Target, a transcriptional repressor from an unclassified Chloroflexota bacterium: MPTYDNFISTLKLSGMRLTPQRIAICKYLSETSDHPTSAMIFEQIRAQYPSLSLMTVYNTLERLVNLGLVNSLGNAGDDNVHYDGNTSSHINLACISCHKIVDIDSPQILNLDQEVSDTSGFKLLGVRMMYYGLCPDCQKLTPNITH

Starting design, a 94-residue minibinder: MSEEERKRRNRELLSRFIATLRSLKGFRDNPELREEYEELLRKIKSARDNDDEDFSVEANVRGLIRMLKENGIPYSEEAMEELRRIAEEARRLQ

Structure prediction before any mutation:
Amino acid sequence: MPTYDNFISTLKLSGMRLTPQRIAICKYLSETSDHPTSAMIFEQIRAQYPSLSLMTVYNTLERLVNLGLVNSLGNAGDDNVHYDGNTSSHINLACISCHKIVDIDSPQILNLDQEVSDTSGFKLLGVRMMYYGLCPDCQKLTPNITH
Amino acid sequence: MSEEERKRRNRELLSRFIATLRSLKGFRDNPELREEYEELLRKIKSARDNDDEDFSVEANVRGLIRMLKENGIPYSEEAMEELRRIAEEARRLQ
């Protein structure tokens, strides 16, 4: 609920008109643990809003990304951009076979950030950390990789 | 501005949107996006035919621009500039 309230208040301050369709997109992103593409969001919501266009979904996502409320993760090997409503530092893992993305929290991220800053001399403005591999289900299809 | 003049200007923007959409050969002729192209075209035509003010010209044009860039769909600079003009003119009508 706090993420949704933050989405709505920030969008109102940005001057974006909040239609029921856009509110539904924001609510879905605030509640999902999935990492949906624009098409997945559209399919999830279109039955409730027959006038919703895929273009409206793209526009809403662009606004959310530009405001820092959603991260664009790039693709998961499927040539589609995936989106993450959790903007706190965490690790994304992409399965290169089924393209599922999962999250792992690790306090080690804070230590790595400090080491990178100390070693490089850069002032870090953010981090995106993506691991690529095979999920447990896809490992069953290719059993030789895990060892 | 009168309500009739606002509707007339909105219909003109929707007609320009249709013309520009049809000039986007990369989108129009992409077999993987055929249904998306045809659905958008139908929605624009329906909005024009019915004076549907719930169809946001600005949002749909800006969404199209984002979709073209995100998916690497080729477009002419003339078409992109016309899309930008349509979006800005639509914003001013709101």

The site on the target was largely helical. It offered the nonpolar L54 and M55, the aromatic Y58, the polar T56 and N59, and the charged R22, E62 and R63. Nearby loops contributed R17, N80 and V81, and a strand contributed Y83.

All structures here, and all verdicts on binding, came from computation rather than measurement. Each variant was made from the incumbent, the best design so far, and mutations always refer to the binder. The starting design could not be placed on the target with confidence.

For the N60Q, R62N, G63L, M67L variant, the interface was predicted to bind worse. These mutations made binder helix 4 less positive and put a bulky leucine in place of glycine. Neither design docked reliably, so no contacts explained the result.

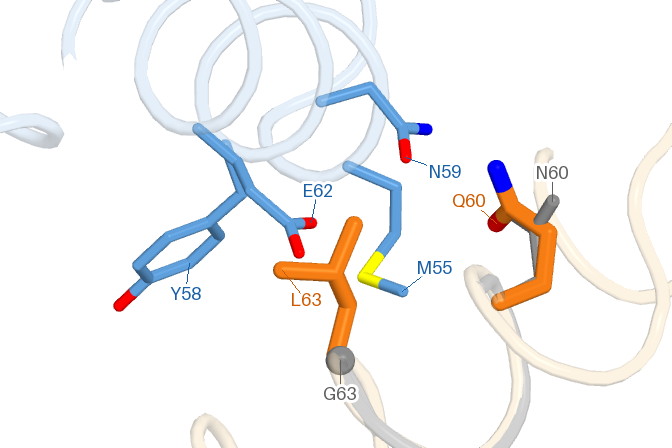
N60Q and G63L near target M55, Y58, N59 and E62, with old side chains gray, new ones orange and target residues blue. The close-ups each come from a single predicted structure, whose polar contacts are dashed; only those that persist from model to model count as bonds in the text.

Combining E36I, L64P, R66K and E70D weakened the predicted affinity, and the pose stayed uncertain. Proline lacks the backbone NH that a helix needs, so L64P may have disturbed helix 4, but it was not tested alone.

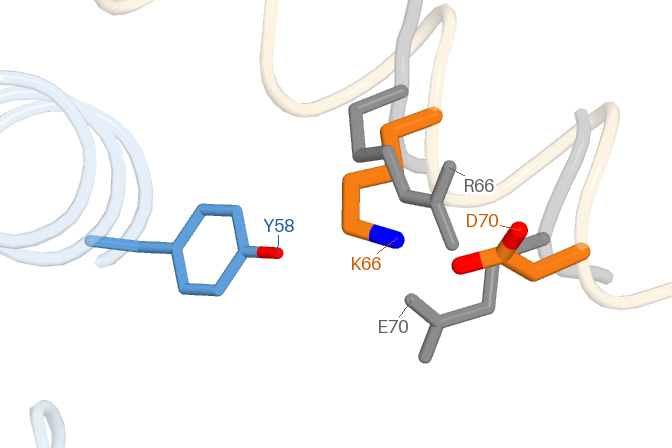
E70D and R66K near target Y58.

With A59N, L64E and E70M in place, modelled binding was weaker than the incumbent's. Two nonpolar positions on helix 4 became polar and an acidic one became nonpolar, without producing a dependable pose.

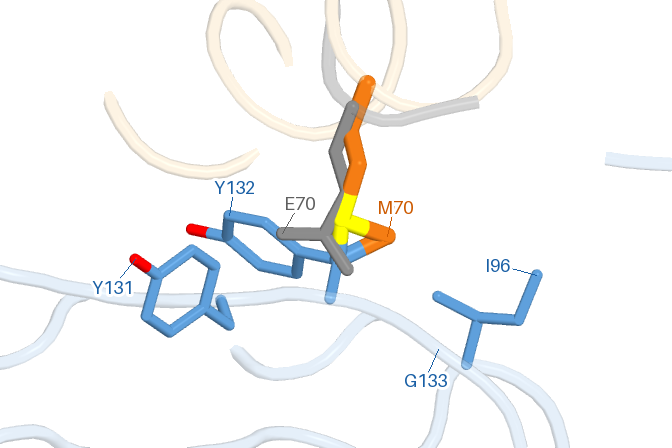
E70M near target I96, Y131, Y132 and G133.

Given L40I, K43L, L64F and E70N, the variant was expected to fall short of the incumbent. It lost one charge each from helices 3 and 4 and reshaped two leucines. There was again no trustworthy interface to interpret.

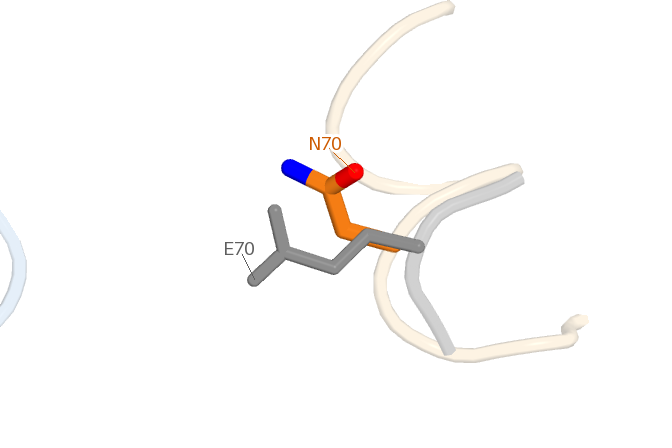
E70N, with no target residue near enough to draw.

For A59L, N60L and R66Y, the computed binding was worse. Leucine and tyrosine can bury surface against a partner, but adding them to helix 4 did not settle the binder on the target.

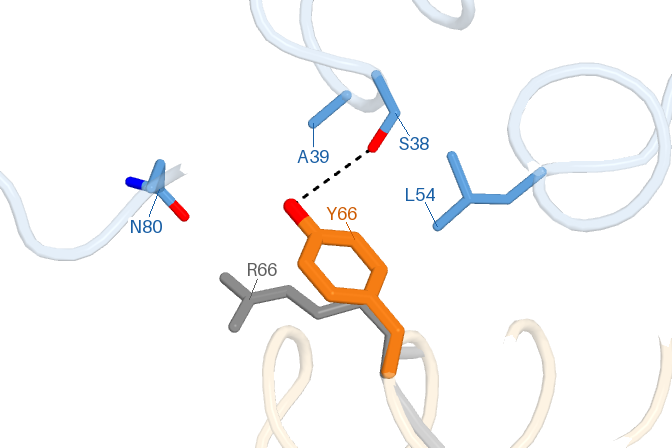
R66Y near target S38, A39, L54 and N80.

The set L40A, R62V and R66W lowered the predicted affinity. It trimmed a side chain on helix 3 and exchanged two helix 4 arginines for hydrophobic residues. The placement remained too doubtful to assign a cause.

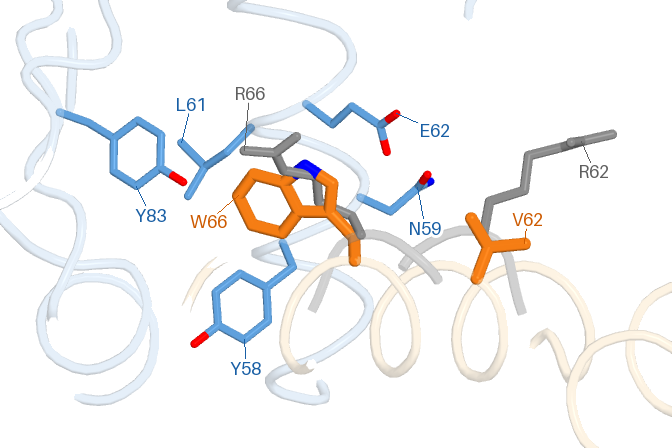
R66W and R62V near target Y58, N59, L61, E62 and Y83.

With E39R, L64K and E70A, binding was predicted to be weaker. All three made the binder more positive, which might suit a site with several arginines poorly, although no reliable pose supported that reading.

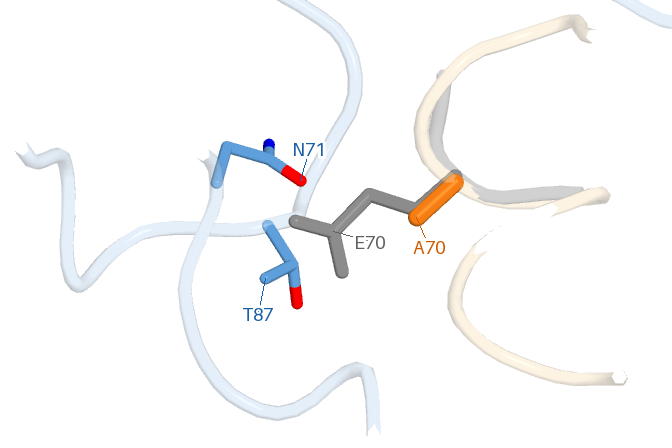
E70A near target N71 and T87.

Given E36Q, E39R, L64E and E70P, the variant was expected to trail the incumbent. It rearranged charges on both helices and put a proline into helix 4, and its docking was also unresolved.

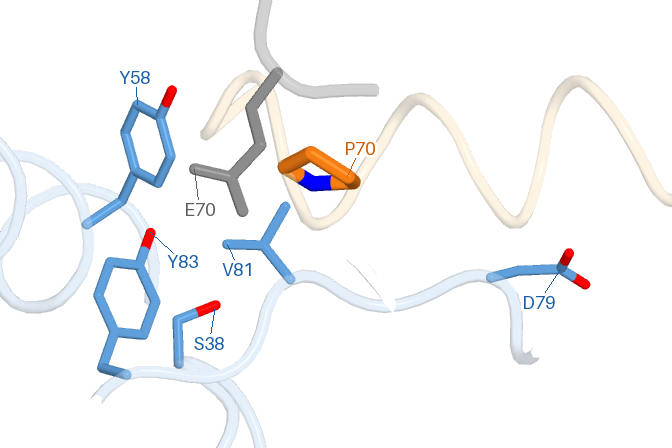
E70P near target S38, Y58, D79, V81 and Y83.

For A59F alone, the interface was predicted to bind worse. An aromatic ring in place of a methyl group on helix 4 did not anchor the binder, and the reason for the decline was unclear.

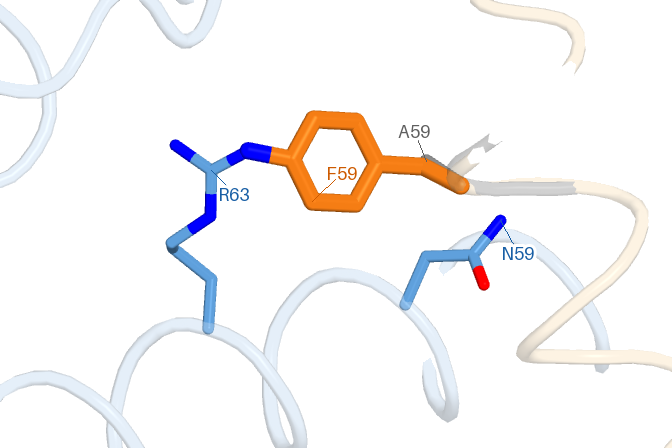
A59F near target N59 and R63.

Together, E39Q, L40W and K43Q greatly improved the predicted affinity. The binder now had a credible pose, in which all three new helix 3 side chains lay against target M55, and W40 also reached target N59. Methionine is flexible and nonpolar, so surrounding it with uncharged residues plausibly helped, though no single mutation could take the credit. This variant became the incumbent.

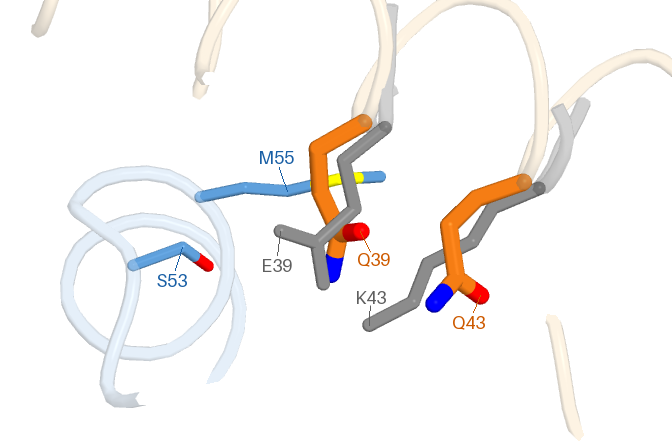
K43Q and E39Q near target S53 and M55.

With E36D, F55L, E58K and R62M in place, modelled binding was weaker than the incumbent's. Binder E36 had rested against target S53 and L54 and hydrogen-bonded to the backbone of target L54 and M55. Aspartate, one carbon shorter, kept only the L54 contacts, which suggested that reach mattered. Binder position 55 still only grazed target M55, position 58 still had no lasting partner, and position 62 still leaned on target E62. Binder N60 also lost its packing against target N59.

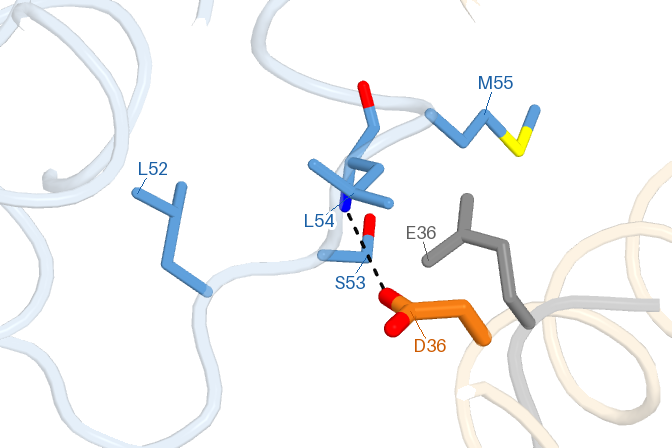
E36D near target L52, S53, L54 and M55.

Given D54N, R62W, R66K and E70M, the variant was expected to fall far short of the incumbent. Its pose was no longer dependable. In the incumbent, D54 in the binder's loop had formed a salt bridge with target R22 and hydrogen bonds involving target R17 and R63. Binder R62 and R66 had both met target E62, the latter through a salt bridge, and R66 had also packed against target Y58 and V81 and hydrogen-bonded to target Y83. Binder E70 had hydrogen-bonded to target Y58 and the backbone of target V81.

Asparagine and methionine cannot supply an acid's charge, and lysine offers fewer hydrogen-bond donors than arginine. Any of these losses could have contributed.

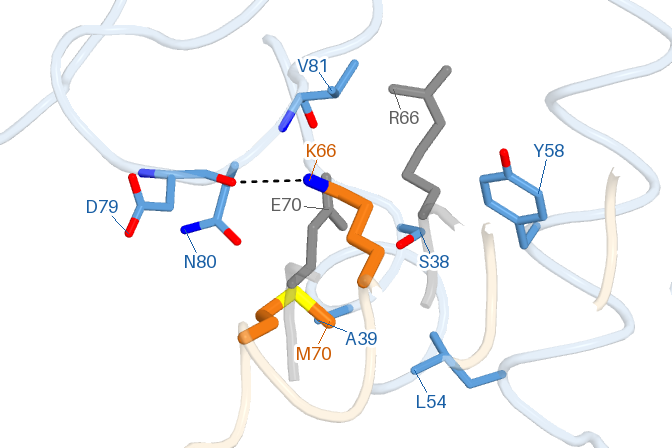
E70M and R66K near target S38, L54, Y58, N80 and V81.

For W40L, which restored the starting leucine, the interface was predicted to bind better. Tryptophan had touched target M55 and N59, whereas leucine touched only M55. Binder L64 and M67 gained packing against that methionine, while binder Q43 lost it. The smaller side chain probably let helix 4 close in around target M55, and the earlier gain evidently had not required tryptophan. This variant became the incumbent, retaining E39Q and K43Q.

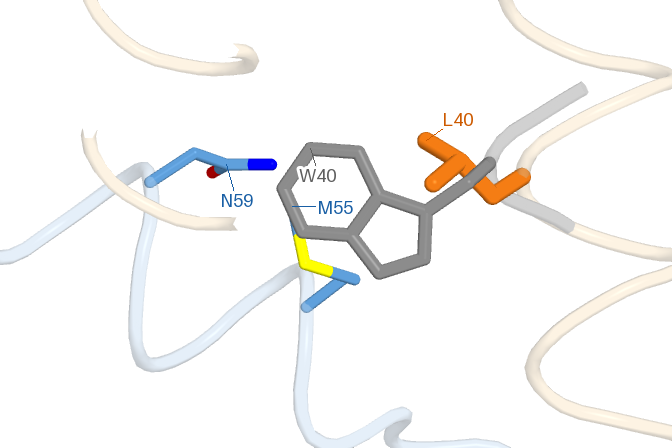
W40L near target M55 and N59.

The combination D52N, A59I, N60V and M67F sharply weakened the predicted affinity and left the docking uncertain. Binder D52 had formed a salt bridge with target R17, and binder A59 had sat against target R63. Binder N60 had hydrogen-bonded to target N59, while binder M67 had nestled against target L54, M55 and Y58. The mutations removed a charge and a hydrogen-bonding group, introduced two β-branched residues that helices accommodate less readily, and replaced a pliable chain with a rigid ring. Their effects could not be separated.

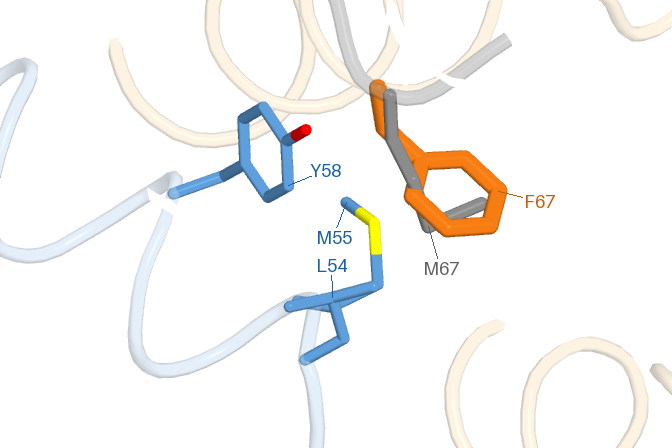
M67F near target L54, M55 and Y58.

With Q43K alone, modelled binding was much weaker than the incumbent's. Glutamine had held no persistent contact, and lysine only brushed target T56 and N59. On the other helix, binder E70 lost its packing against target Y58. A charge brought to the interface without a good partner may have been costly, but these small contact changes hardly explained so large a drop.

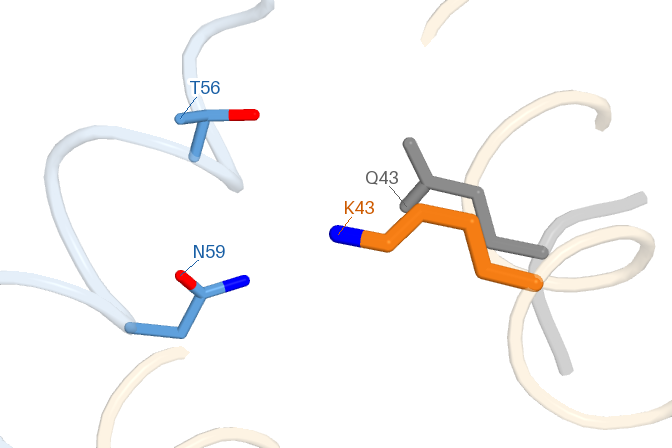
Q43K near target T56 and N59.

Given E35R, Q43K, E58Q and N71Q, the variant was expected to surpass the incumbent. This time binder K43 hydrogen-bonded to target T56, so the value of that lysine apparently depended on its surroundings. At binder position 71, glutamine kept asparagine's hydrogen bond to target Y58 and, being longer, also packed against target L54. Binder position 35 stayed without a stable contact, and position 58 still only skimmed target N66.

Binder R62 also gained a salt bridge with target E62, perhaps because the neighboring binder E58 no longer competed for it. No one mutation was shown to cause the improvement, and all four passed into the new incumbent.

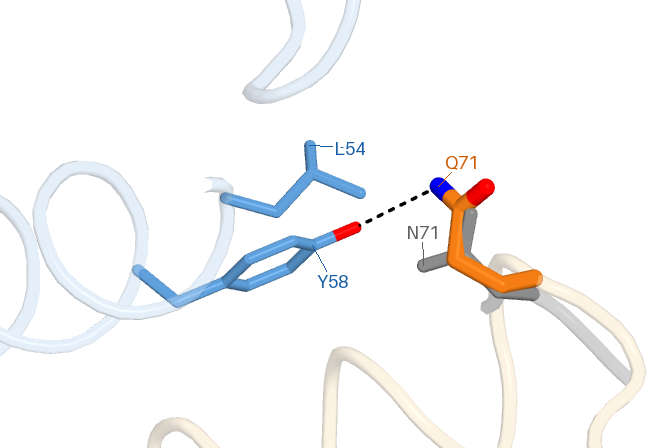
N71Q near target L54 and Y58.

For E70V, the interface was predicted to bind far worse. Glutamate had hydrogen-bonded to target Y58 and the backbone of target V81 while packing against target Y58 and N80. Valine made only glancing contact with target S38, Y58 and N80, and binder K43 lost its bond to target T56. This single mutation suggested that the position needed both length and hydrogen-bond acceptors. Every other replacement of E70 had also appeared in a losing variant, though always alongside other mutations.

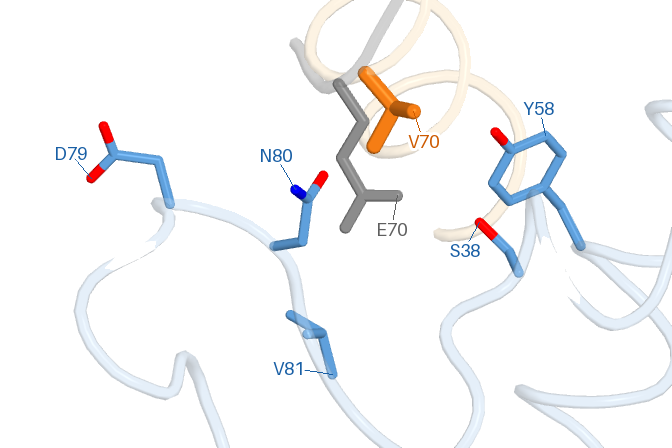
E70V near target S38, Y58, D79, N80 and V81.

The best design overall therefore differed from the start by E35R, E39Q, E58Q and N71Q, with L40 and K43 restored. Its modelled interface was confident, and it was predicted to bind far better than the starting design.

Final design: MSEEERKRRNRELLSRFIATLRSLKGFRDNPELRREYEQLLRKIKSARDNDDEDFSVQANVRGLIRMLKEQGIPYSEEAMEELRRIAEEARRLQ

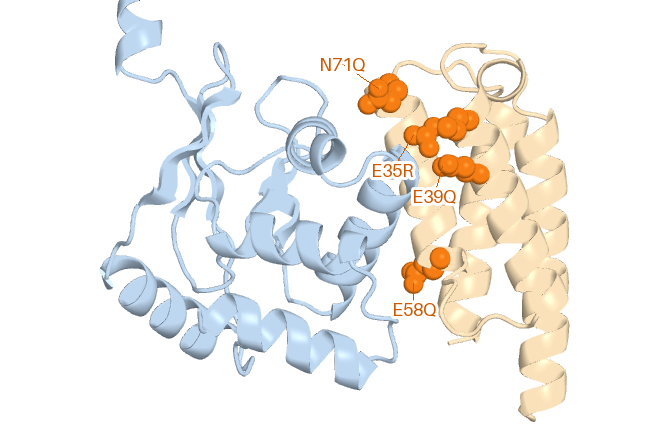
The whole final complex, with the target pale blue, the binder pale orange and the side chains that differ from the start as orange spheres.

The predictions favored a binder that enclosed target M55 with moderately sized nonpolar side chains, supplied by L40, L64 and M67, with leucine preferred to tryptophan at position 40. Around this core they favored long polar residues. Binder E36 reached the backbone of target L54 and M55, while binder E70 and Q71 hydrogen-bonded to target Y58. Binder N60 paired with target N59, and the small binder A59 fitted against target R63. Binder Q39 was retained, although it had no steady contact in the final model.

The favored design also matched the target's charges, with binder D52 and D54 facing target R17, R22 and R63, and binder R62 and R66 facing target E62. The clearest things to avoid were valine at binder position 70 and a lysine at position 43 that lacked its hydrogen bond to target T56. Shortening binder E36, neutralizing the loop aspartates, replacing the two arginines and enlarging binder A59 or M67 were also disfavored, but at the docked interface that evidence came only from combined mutations.